Engineer: The target is the flagellar basal body rod protein FlgB from Oxalobacteraceae: MFDLFSGQAKPRFHERALGLRAYRQELLASNIANADTPGYKAVDIDINGAIKNGANVDSGVELKYEVQSQGNIDGNTVDMDIARQKFAENALLYEFEVDRVKGFYKSMDDLLKNTPTR

The starting minibinder is: SPALRELGRISDRIHDLSQAAGSPGARAEKERIRAELRDIQRRHAGDPRIVIIASSLLSLLEALMR

Analyst: All structures and binding effects here are computed, not measured.

Engineer: What do L7F and S11T do together in the binder's first helix?

Analyst: They are predicted to diminish binding sharply. Leu7 and Ser11 both rest against target Phe96, and the mutant has no reliable placement. Added bulk may crowd that ring, but neither mutation can be singled out.

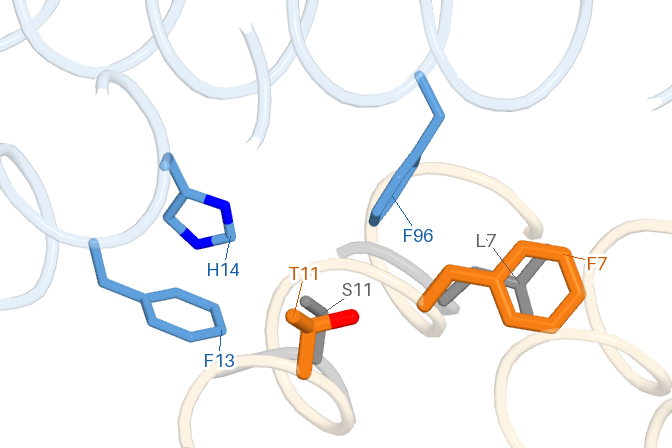
L7F and S11T near target Phe13, His14 and Phe96, with old side chains gray, new ones orange and target residues blue. Here and below, any dashes link polar atoms that lie close in one sampled model; some don't hold up in repeat predictions, and the text doesn't count them.

Engineer: What about I53Y, in the third helix?

Analyst: Computed binding goes far down. Ile53 nestles against target Leu93 and Phe96, whereas the tyrosine candidate finds no convincing fit. This greasy patch may favor a compact hydrocarbon side chain.

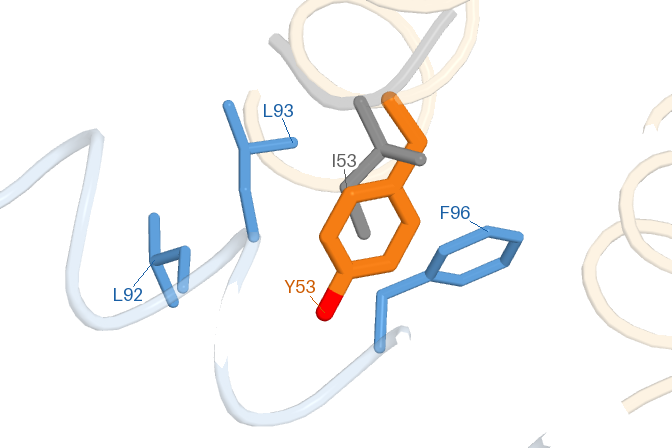
I53Y with target Leu92, Leu93 and Phe96.

Engineer: And S56W, one turn along?

Analyst: It is predicted to boost binding and becomes the running best. Ser56 hydrogen-bonds to target Arg21 and touches Leu93. Tryptophan keeps Leu93, reaches Phe96 and hydrogen-bonds to Asn48 instead, while binder Ser59 also bonds to Asn48. The indole probably helps by combining a broad nonpolar face with a hydrogen-bond donor.

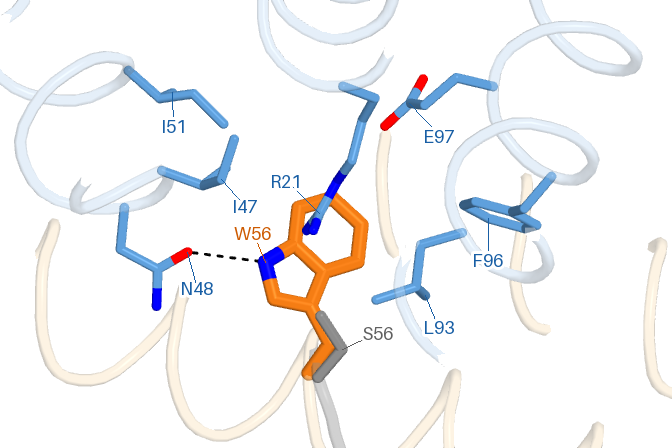
S56W amid target Arg21, Asn48, Leu93 and Phe96.

Engineer: How does nearby S59Q fare?

Analyst: That candidate is expected to be a much weaker binder. Serine's hydrogen bond to target Asn48 gives way to a glancing contact, although binder Trp56 now meets target Arg21. Glutamine may be too long to make the bond.

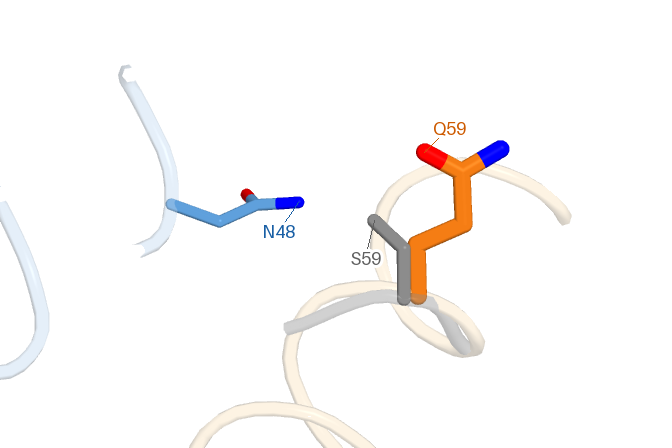
S59Q with target Asn48.

Engineer: What about G8Q, in the first helix?

Analyst: Computed binding goes down. Gly8 only grazes target Phe96 and Arg100, while glutamine presses against both. The contacts don't explain the loss, but touching more is not automatically better.

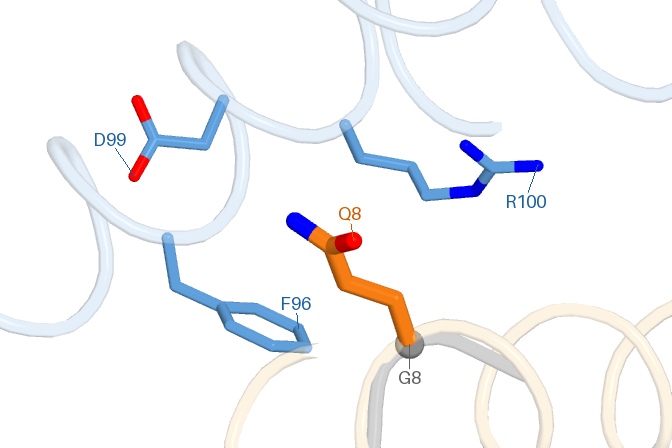
G8Q with target Phe96, Asp99 and Arg100.

Engineer: Suppose S11A comes with W56S?

Analyst: The pair is far less likely to bind, by the model. Ala11 still touches target Phe96, but the binder shifts. Ser56 regains its bond to target Arg21, while tryptophan's Phe96 contact and the bonds to Asn48 disappear. Losing tryptophan plausibly matters, though alanine's share is unknown.

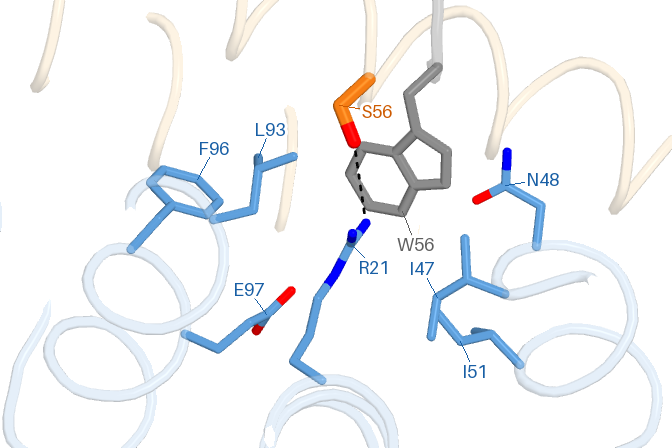
W56S amid target Arg21, Asn48, Leu93 and Phe96.

Engineer: And W56F with L60M?

Analyst: They are predicted to diminish binding greatly, and the complex becomes uncertain. Phenylalanine cannot donate Trp56's hydrogen bond to target Asn48, and methionine may fit differently where Leu60 meets target Asn48 and Ile51. Either could be responsible.

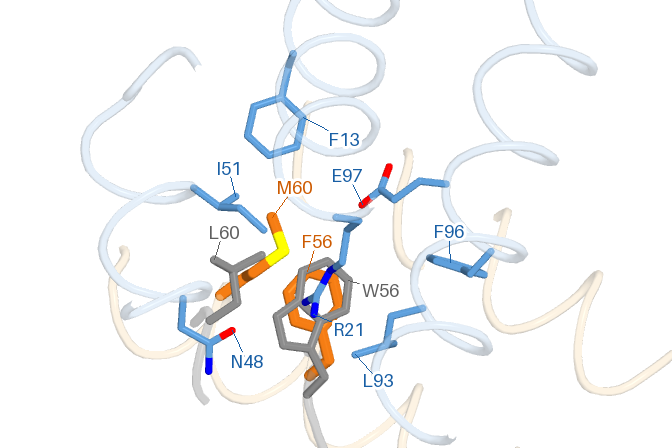
W56F and L60M near target Asn48, Ile51, Leu93 and Phe96.

Engineer: What of L4F in the first helix with I53K in the third?

Analyst: Computed binding drops steeply, with no dependable arrangement. Leu4 only brushes target Phe96, but Ile53 sits against Leu92, Leu93 and Phe96. Putting a charge there is probably costly, though the mutations aren't separated.

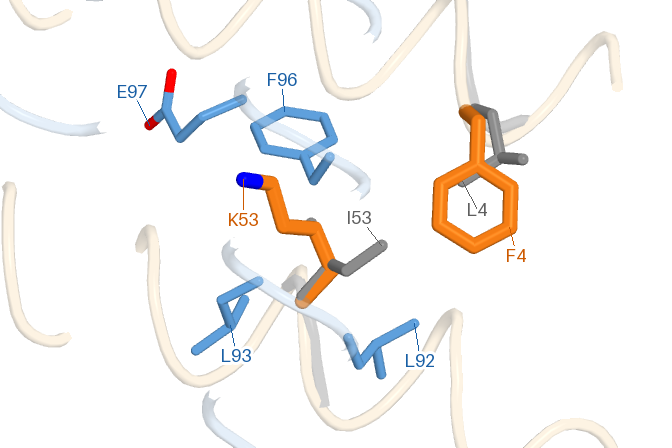
I53K and L4F, overlaid on the earlier pose, near target Leu92, Leu93 and Phe96.

Engineer: How about L7D?

Analyst: It is expected to be a far weaker binder. Leucine covers target Phe96, whereas the aspartate candidate has no trustworthy placement. A carboxylate would give up water for little return beside that ring.

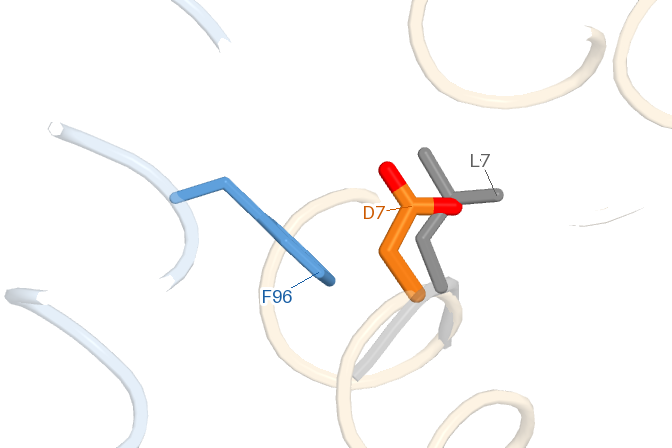
L7D, overlaid on the earlier pose, with target Phe96.

Engineer: And H15Y, further along that helix?

Analyst: This candidate is more likely to bind, by the model, and becomes the running best. Both side chains touch target Ala9 and Phe13, and histidine's hydrogen bond to the Ala9 backbone is lost. The larger ring may cover this surface better, though the contacts alone don't show why.

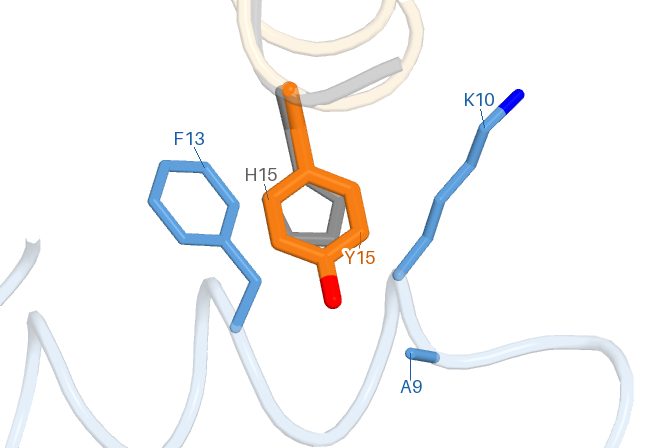
H15Y with target Ala9, Lys10 and Phe13.

Engineer: What happens with D12E and L60P?

Analyst: Computed binding falls a long way, and no clear complex emerges. Asp12 touches target Lys10, hydrogen-bonds to His14 and forms a salt bridge with Arg100, while Leu60 meets Asn48 and Ile51. Glutamate keeps the charge, so helix-breaking proline is the likelier cause.

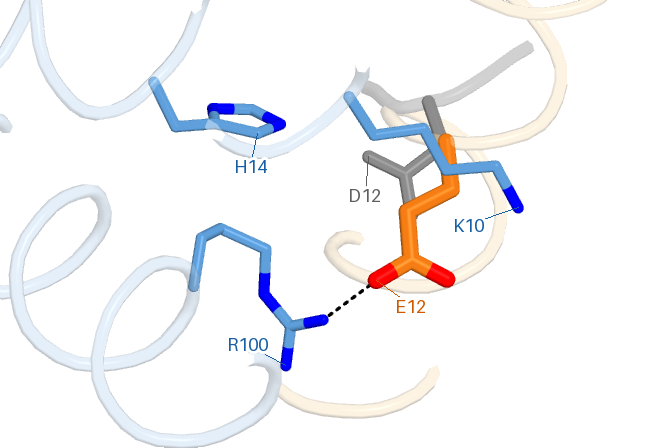
D12E with target Lys10, His14 and Arg100.

Engineer: What about E6A, early in the first helix?

Analyst: Predicted binding is essentially unchanged, so the running best stands. Neither side chain steadily touches the target, and contacts with target Leu92 and Leu93 merely reshuffle elsewhere.

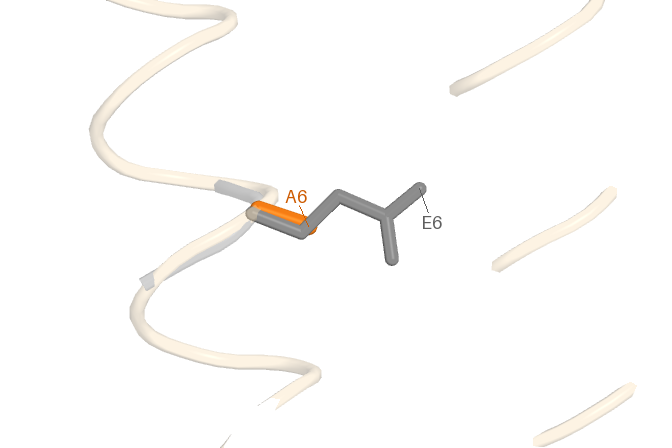
E6A, with no target residue close enough to draw.

Engineer: And P48R, in the third helix?

Analyst: It is about as likely to bind, by the model, and isn't kept. Neither residue holds a target contact, and binder Ile53 loses target Leu92 at no evident cost.

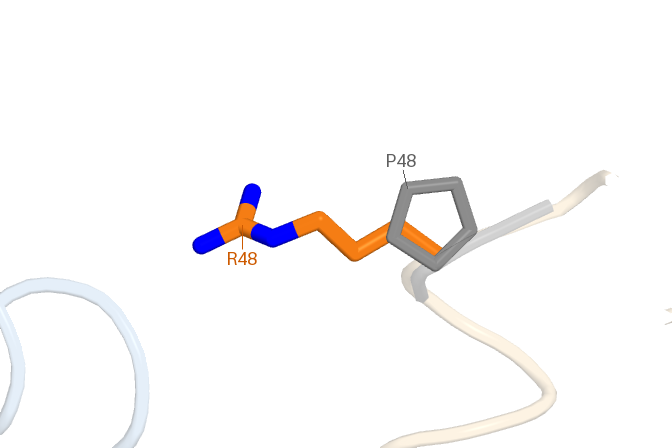
P48R, with no target residue within drawing range.

Engineer: How does L7H fare with R66K, at the binder's tail?

Analyst: The pair is predicted to diminish binding substantially. His7 still meets target Phe96, and Lys66, like arginine, only skims target Lys52. However, binder Asp12 loses its bond to target His14, and binder Leu60 leaves target Asn48. Polar histidine may replace leucine poorly, but it isn't isolated.

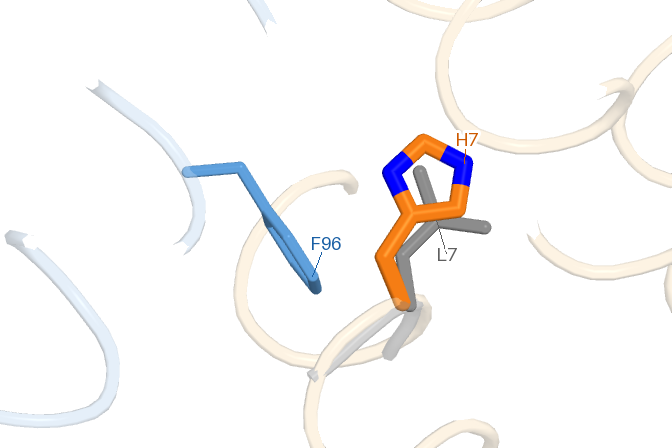
L7H with target Phe96.

Engineer: What about S11Y in the first helix with I52V in the third?

Analyst: Computed binding goes up, and both enter the running best. Ser11 touches only target Phe96, while tyrosine also reaches Phe13, His14, Arg100 and Glu97, hydrogen-bonding to the last. Val52 keeps target Leu92 and adds Glu89. Elsewhere, binder Trp56 gains target Arg21, Leu57 gains target Phe96, and Leu60 loses target Ile51. Tyrosine looks important, but this pair alone cannot assign credit.

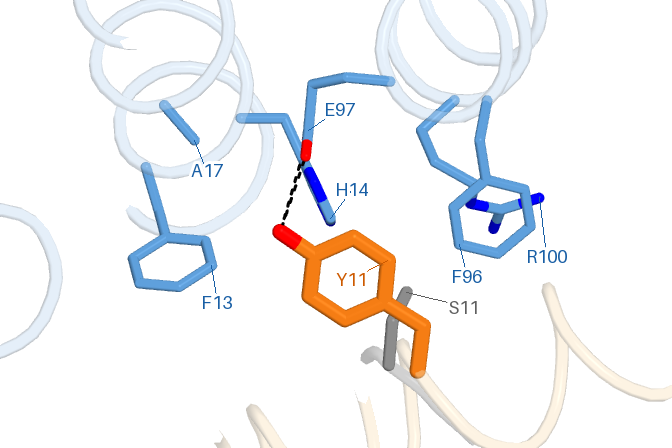
S11Y amid target Phe13, His14, Phe96, Glu97 and Arg100.

Engineer: And I53Q with R66H?

Analyst: That candidate is expected to be a much weaker binder, with no settled position on the target. Histidine could ease Arg66's repulsion from target Lys52, but glutamine brings a polar amide to the target's Leu92, Leu93 and Phe96. Every Ile53 replacement so far accompanies a loss, which suggests that position is responsible.

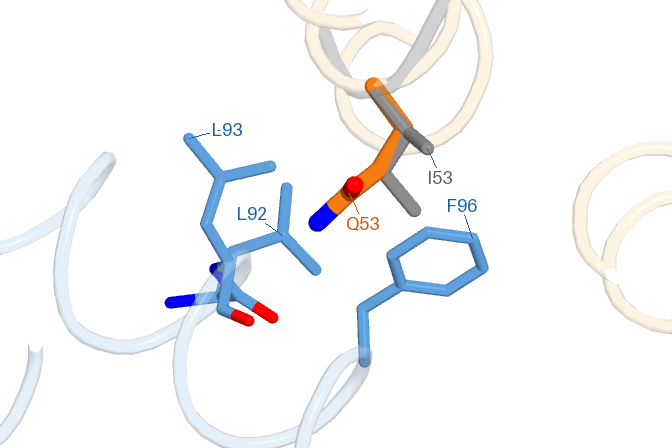
I53Q, overlaid on the earlier pose, with target Leu92, Leu93 and Phe96.

Engineer: What does Y11A do alone?

Analyst: It is predicted to diminish binding heavily. Alanine retains only target Phe96, losing the wider contacts and the Glu97 bond, and the accompanying changes at binder Trp56, Leu57 and Leu60 reverse. Since Val52 remains, this isolates tyrosine's value, probably as a ring filling space between target helices.

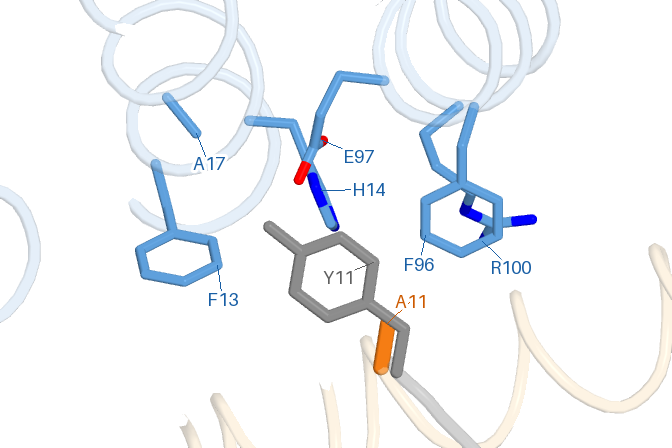
Y11A amid target Phe13, His14, Phe96, Glu97 and Arg100.

Engineer: And D12E by itself?

Analyst: Computed binding holds about level, so Asp12 stays. Glutamate keeps the salt bridge to target Arg100, adds one to Lys10 and bonds to His14, while binder Trp56 loses target Arg21. Either acid seems acceptable, which points further toward proline in the earlier pair.

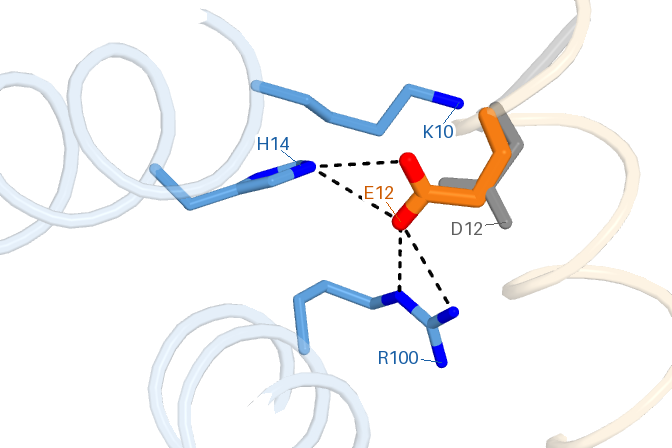
D12E beside target Lys10, His14 and Arg100.

Engineer: What about P48R on this running best?

Analyst: It is expected to bind about equally and is not adopted. Proline has no steady contact, arginine only grazes target Glu89, and binder Ile53 again loses target Leu92.

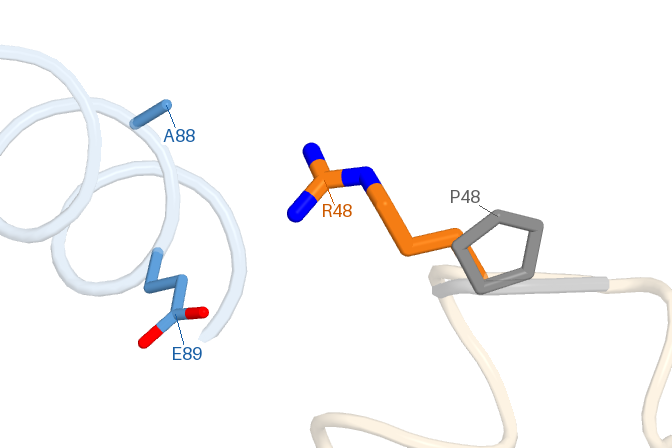
P48R with target Ala88 and Glu89.

Engineer: Which design is best overall?

Analyst: The one carrying S11Y, H15Y, I52V and S56W. It is expected to be a far stronger binder than the start, with a confidently modelled interface: SPALRELGRIYDRIYDLSQAAGSPGARAEKERIRAELRDIQRRHAGDPRIVVIASWLLSLLEALMR

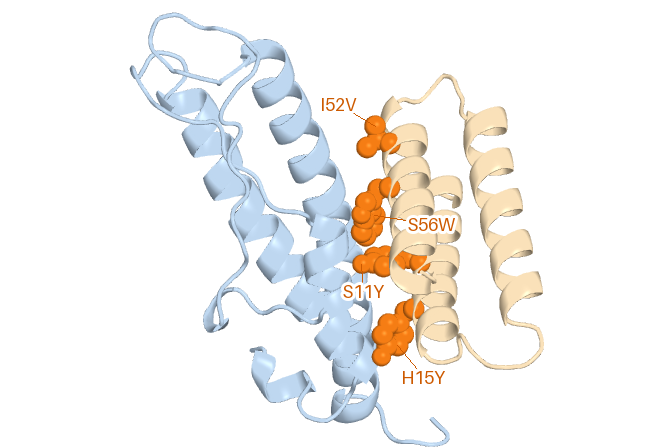
The final complex, with the target pale blue, the binder pale orange and side chains differing from the start as orange spheres.

Engineer: What does this target want from a binder?

Analyst: The predictions favor a nonpolar core around target Leu92, Leu93 and Phe96, supplied by binder Leu7, Ile53 and Leu57, with Val52 alongside. They also favor large aromatics: Tyr11 spanning target Phe13 and Phe96 while bonding to Glu97, Tyr15 against target Phe13, and Trp56 covering target Leu93 and Phe96 while bonding to Asn48.

Around the edge, they favor short, polar Ser59 for target Asn48, an acid at binder position 12 for target Arg100, and Asp16 opposite target Lys10. Binder positions 6 and 48 tolerate the changes tried.

They disfavor shrinking Tyr11, glutamine at binder positions 8 or 59, aspartate at 7 and tyrosine at 53. Other polar or bulky replacements at 7 and 53, loss of Trp56 and proline at 60 also look best avoided, though that evidence comes from paired mutations.